Side-chain changes in a minibinder against an ester cyclase from Pseudomonadota

Target ester cyclase: MDTSLMDLVNRHLDAENRHDLDTTLQTLHPDCVFEDLGLGWTFRGHAGAAHYYRLWWQAFDLVVRGERRHWSRDGCLVAETRFTGSHQDVFCGVPPTGRTLDLRMVVVVDFRDGLMAGERFYYDSRSLFQQLDMFAADGSWKSRSSTCTWPSLAQPA

Starting minibinder: MKLKEVMEINAKFSKEDEELIVKIRIFEADNGKYLLIIENITKGKSEALIFDTENEAEQKAFYTLIQLAGHFDGVKPDITIFPE

The two are predicted to dock like this:
Amino acid sequence: MDTSLMDLVNRHLDAENRHDLDTTLQTLHPDCVFEDLGLGWTFRGHAGAAHYYRLWWQAFDLVVRGERRHWSRDGCLVAETRFTGSHQDVFCGVPPTGRTLDLRMVVVVDFRDGLMAGERFYYDSRSLFQQLDMFAADGSWKSRSSTCTWPSLAQPA
Amino acid sequence: MKLKEVMEINAKFSKEDEELIVKIRIFEADNGKYLLIIENITKGKSEALIFDTENEAEQKAFYTLIQLAGHFDGVKPDITIFPE
């Protein structure tokens, strides 16, 4: 176990739970890659990472709760964690519901040059959308945004 | 009017024998407005929307991705944020 990387991760987690973007970015490699595997989205660099954090922070007053850490022999961190908060603002066009978010996940962290170089967020996106009240009782998808354009995009001219 | 690109999303969705390739771009205009262009590359169609703020344009862009993911199987959008 590399104690300098452990100290880095602790500083990162503390900063992100204060929603301190500048300090959070200082722990990240400039070429970092953030992959949300629940939504299937990839964000690159400090600009991408900053956007990813702000998506969650603005919507949920988010707290990331660490549960267990596992260090691989090749220097990768696997963190069992939770995204917790209250849905108080728009999240990706979904209006606030006031519901509690408690999203269990696994975060895989890569390191380069003594910095965090990547984070992969593995979670069940159905759980996310259920917690955001996105499904009707019959299991179908609710329409909750007046700005949706997907039907015109999916149809022929 | 001068446009500065601030966000670009490239995504490919599939369902059975259908494929949908989408490009979504957000531009800052020199009049302070934000232009959102949603392009259906597969069908050669596009829509343009104007918003007062970048946040509104981004919320529309991300909601579009979520809605498409609800109707298609393959979801791996590549999102680029252009720094100032």

All structures and binding effects described here are computed predictions, and experiments might show something different.

The first round makes the change Lys45Tyr in the binder's fourth strand, and predicted binding is about the same. The lysine rests against target Ala157, whereas the tyrosine only grazes target Leu153, so the ring appears to find little surface to cover. Added packing elsewhere, of binder Tyr63 on target Cys92 and binder Gln67 on target Trp141, brings no evident benefit. The starting design remains the current lead.

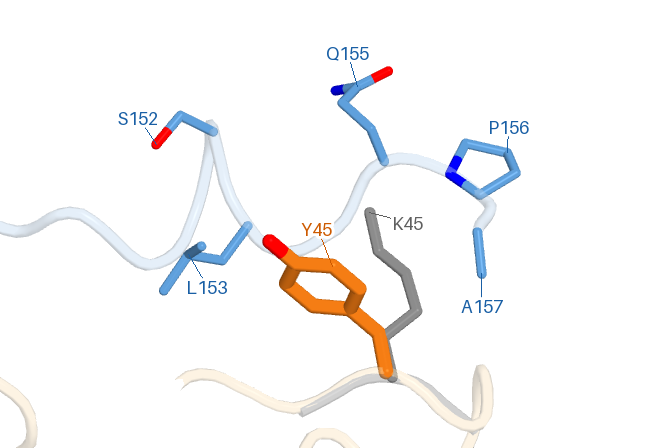
Lys45Tyr near target Leu153 and Ala157, with the old side chain in gray, the new one in orange and target residues in blue. Here and below, any dashes link polar atoms that lie close in one sampled model; the text follows the consensus of the predictions, so the two can differ.

Round 2 combines Ile38Val in the binder's third strand with Tyr63Val in its helix, and the pair is predicted to be very harmful. In the current lead, Ile38 touches target Leu153, while Tyr63 lies against target Gly93 and Val94 and forms a backbone hydrogen bond with target Cys92. The variant cannot be placed reliably on the target and is dropped. Both side chains shrink, and valine suits helices poorly, but neither change can be blamed alone.

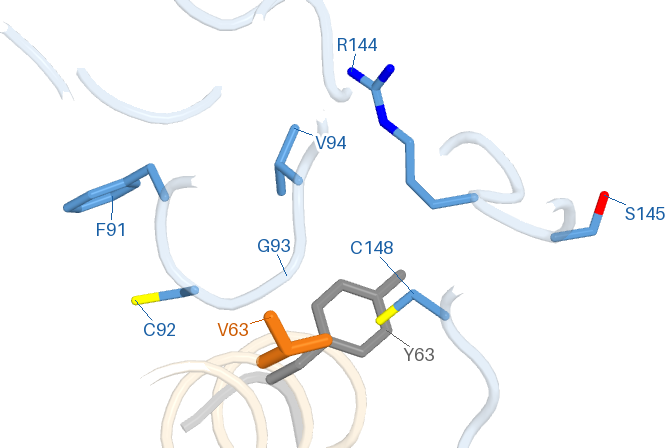
Tyr63Val, shown with target Cys92, Gly93, Val94 and Arg144.

In round 3, Glu47Tyr in the fourth strand leaves predicted affinity essentially unchanged. Both side chains contact target Thr149, and the tyrosine adds a hydrogen bond to it. Binder Leu68 gains contact with target Leu153, but the backbone bond between binder Tyr63 and target Cys92 is lost. These effects may cancel, and the change is not kept.

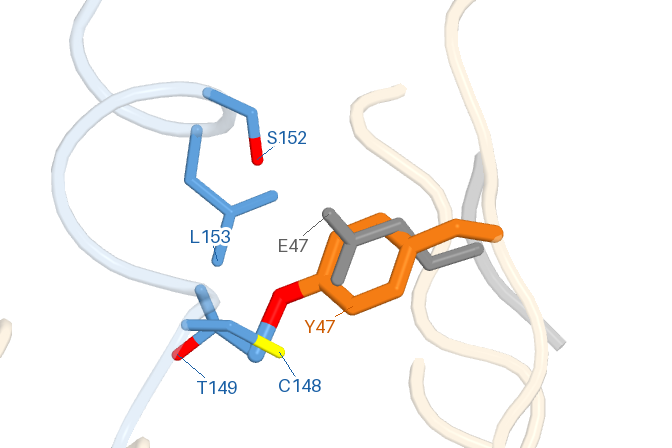
Glu47Tyr beside target Thr149 and Leu153.

Round 4 introduces Lys60Arg in the helix, which is predicted to be harmless but of no benefit. The lysine's hydrogen bond to the backbone of target Thr147 gives way to arginine packing against target Cys148. Binder Glu47 and Tyr63 also gain packing against target Pro151 and Cys92, respectively. The two long, positive side chains seem interchangeable here, and lysine stays.

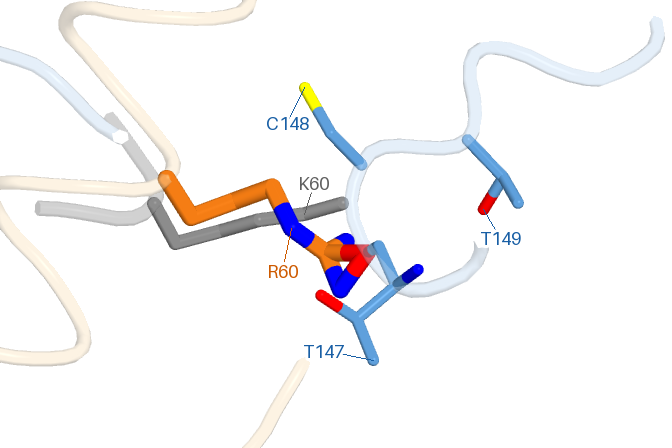
Lys60Arg with target Thr147, Cys148 and Thr149.

With Leu65Gln, another helix change, round 5 gives much weaker predicted binding. The leucine sits against target Trp41, while the glutamine variant has no dependable modelled complex. A polar amide is probably a poor substitute for a hydrocarbon side chain against the indole ring, though an effect on the binder's own fold is also possible. Leucine is retained.

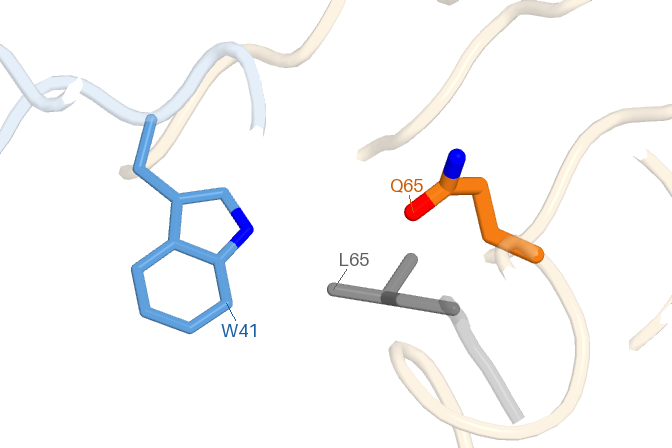
Leu65Gln and target Trp41.

Round 6 places Pro83Ile near the end of the binder's fifth strand, and predicted affinity rises sharply. Proline contacts only target Ala47, whereas isoleucine also reaches target Phe43 and His51. Further back along the chain, binder Lys76 and Pro77 gain packing against target Leu37 and Leu39, respectively, and binder Ile79 gains a backbone hydrogen bond with target Gly40. A larger nonpolar residue that favors strand geometry plausibly covers this patch and seats the whole segment better. This variant becomes the current lead.

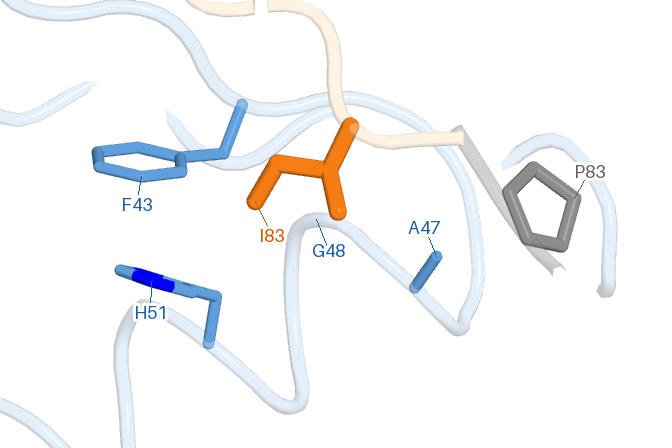
Pro83Ile among target Phe43, Ala47 and His51, with the previous binder superimposed on the new pose.

Round 7 pairs Asn40Ser in the third strand with Ala69Glu in the helix, and predicted binding hardly moves. Serine still touches target Leu153 but lacks the asparagine's hydrogen bond to that residue's backbone. Glutamate lies against target Leu39 and Phe129, where alanine only brushes the latter. Binder Lys43 and Lys45 pick up interactions with target Gln155 and Pro156, while binder Lys76 loses a hydrogen bond to the backbone of target Leu37. Gains may offset losses, and neither change is carried forward.

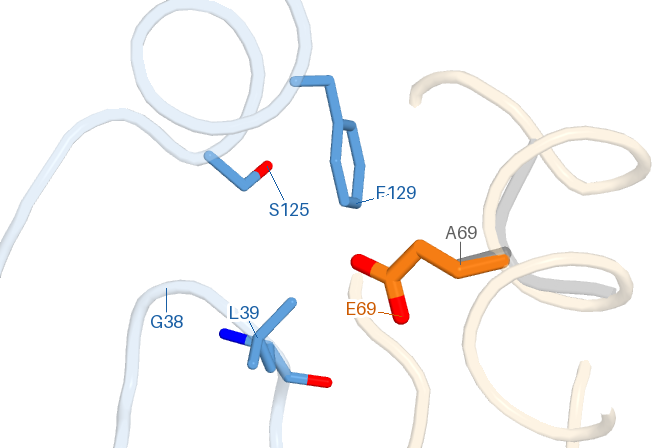
Ala69Glu near target Leu39 and Phe129.

The helix change Ile66Gln, in round 8, is predicted to impair binding. Isoleucine contacts an aromatic cluster of target Trp41, Phe129 and Trp141, and glutamine keeps the last two but loses Trp41. Binder Glu58 and Phe62 also stop packing against target His51, and the backbone bond from binder Tyr63 to target Cys92 disappears. The cluster appears to prefer a nonpolar partner, so isoleucine stays.

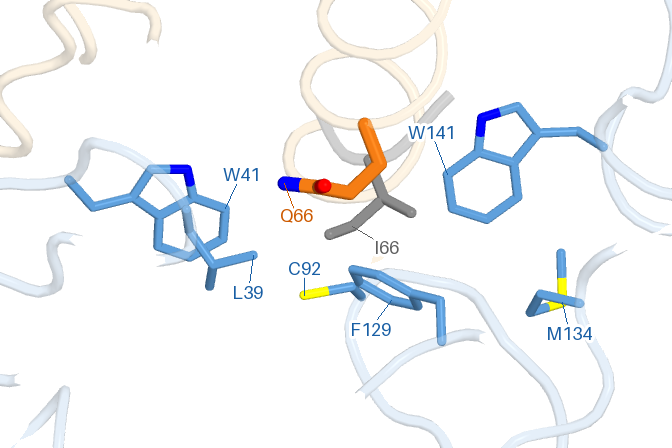
Ile66Gln with target Trp41, Phe129 and Trp141.

Round 9 makes the change Ile79Val in the fifth strand, and the variant is predicted to bind better. Either residue forms backbone hydrogen bonds with target Gly40 and Thr42 and rests on target Trp41, so the contacts do not explain the gain. The smaller branched side chain may simply fit more comfortably. Valine joins Ile83 in the current lead.

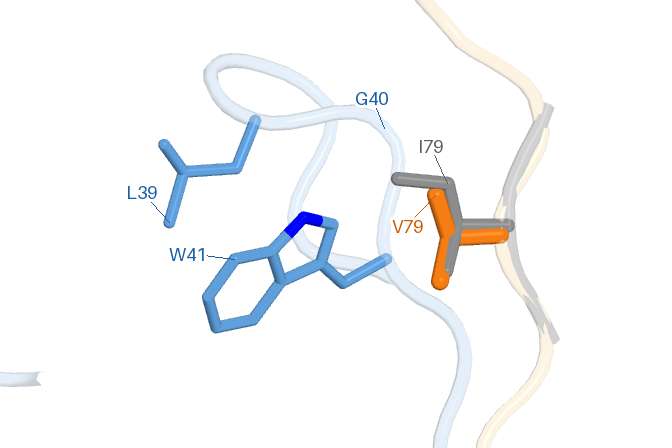
Ile79Val beside target Leu39, Gly40 and Trp41.

In round 10, Ala69His in the helix and Thr80Gln in the fifth strand are together predicted to be helpful. Histidine packs against target Leu39 and Phe129, extending well beyond alanine's glancing contact with Phe129. Threonine scarcely reaches target Thr42 and Arg44, whereas the longer glutamine lies against the first and hydrogen bonds to the second. Either change could be responsible, although glutamate at binder position 69 reaches the same partners in round 7 without a net gain. Both changes enter the current lead.

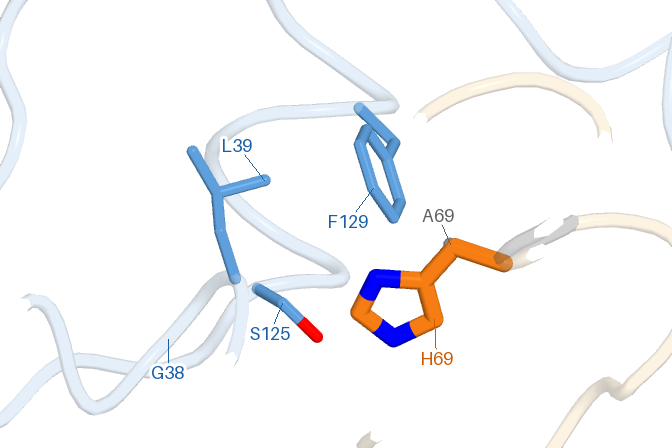
Ala69His with target Gly38, Leu39, Ser125 and Phe129.

Round 11 tests Lys60Leu in the helix, with no appreciable effect on predicted affinity. In the current lead the lysine only skims target Ser146 and Thr147, and leucine is similarly marginal against target Ser146 and Cys148. Together with the arginine result, this suggests a tolerant position at the rim of the interface. The change is set aside.

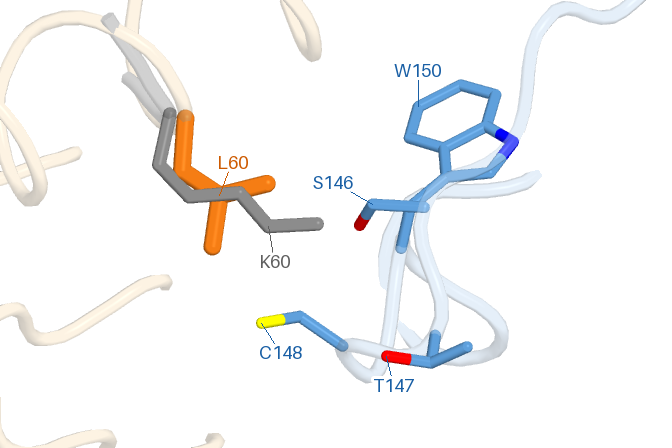
Lys60Leu near target Ser146, Thr147 and Cys148.

Lys43Leu, made in a binder loop in round 12, is predicted to be neutral. Lysine has only a faint contact with target Ser152, and leucine makes no consistent contact, so the added nonpolar surface apparently goes unused. The current lead is unchanged.

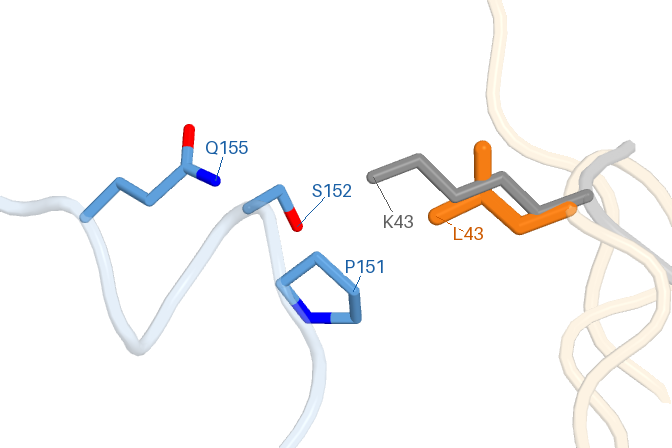
Lys43Leu with target Pro151, Ser152 and Gln155.

Round 13 introduces Tyr63Gln in the helix, and the variant is predicted to bind about as well as the current lead. Glutamine preserves the backbone bond to target Cys92 and the packing on target Gly93. It gives up the ring's contacts with target Val94 and Arg144, but hydrogen bonds to target Thr147 and the Gly93 backbone, while binder Leu20 gains contact with target Trp150. An aromatic ring thus seems dispensable when polar contacts replace it. With no net gain, tyrosine is kept.

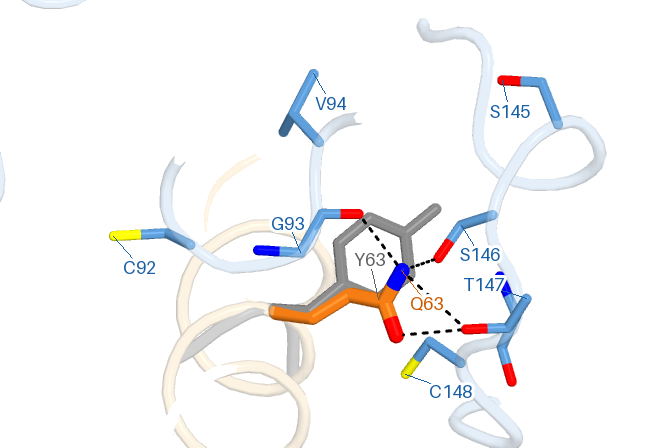
Tyr63Gln among target Cys92, Gly93, Val94 and Thr147.

In round 14, Glu47Lys reverses a charge on the fourth strand, and predicted binding stays level. The glutamate's hydrogen bond to target Thr149 is lost, and lysine finds no lasting partner. As tyrosine is also tolerated here, that bond probably contributes little. The change is not adopted.

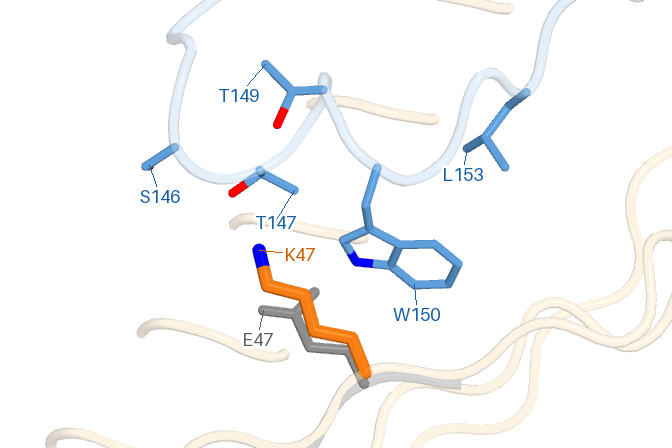
Glu47Lys near target Thr147, Thr149 and Trp150.

Round 15 combines Gly74Asp in a binder loop with Ile81Asn in the fifth strand, and predicted affinity falls steeply. Binder position 74 has no stable target contact before or after. Ile81 lies against target Trp41 and Phe43 and shares a backbone hydrogen bond with target Thr42, but asparagine keeps none of this, and the binder adopts a different pose. Loss of a nonpolar anchor is a likely cause, although replacing a flexible loop glycine may also contribute. Both changes are discarded.

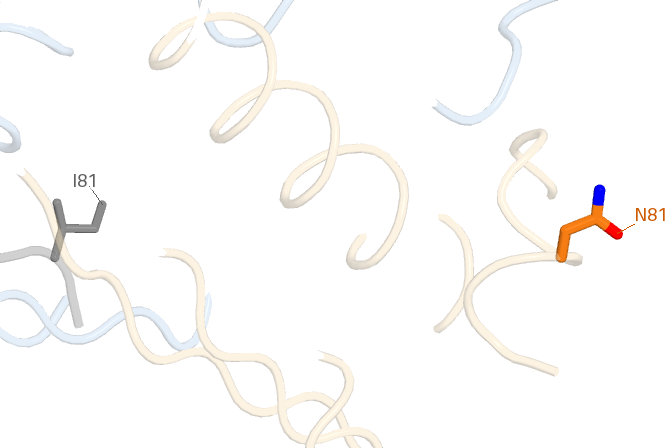
Ile81Asn, with the previous binder superimposed on the new pose and no target residues drawn.

The best design overall is the one from round 10, which carries Ala69His, Ile79Val, Thr80Gln and Pro83Ile. Its modelled interface is confident, and its predicted binding is much stronger than that of the starting design.

Final minibinder: MKLKEVMEINAKFSKEDEELIVKIRIFEADNGKYLLIIENITKGKSEALIFDTENEAEQKAFYTLIQLHGHFDGVKPDVQIFIE

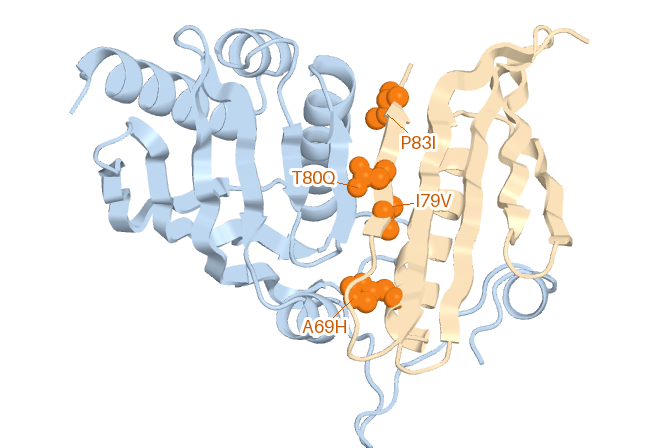
The whole final complex, with the target in pale blue, the binder in pale orange and side chains that differ from the start as orange spheres.

For this target, the predictions favor a binder that pairs a strand with target Gly40 to Thr42 and surrounds target Trp41 and Phe43 with nonpolar side chains. On the binder strand, this means valine in preference to isoleucine at 79, isoleucine at 81 and, for the largest predicted gain, isoleucine in place of proline at 83. On the binder helix, Leu65 and Ile66 should stay hydrophobic, as probably should the untested Phe62, which contacts the same aromatic patch. Binder His69, against target Leu39 and Phe129, and binder Gln80, reaching target Arg44, are favored as a pair.

Binder positions 43, 45, 47 and 60, which face the target's C-terminal stretch, tolerate the changes tried but gain nothing from them, and position 63 accepts tyrosine or glutamine. The predictions argue against polar amides at 65 and 66, and against the combinations of Gly74Asp with Ile81Asn and Ile38Val with Tyr63Val.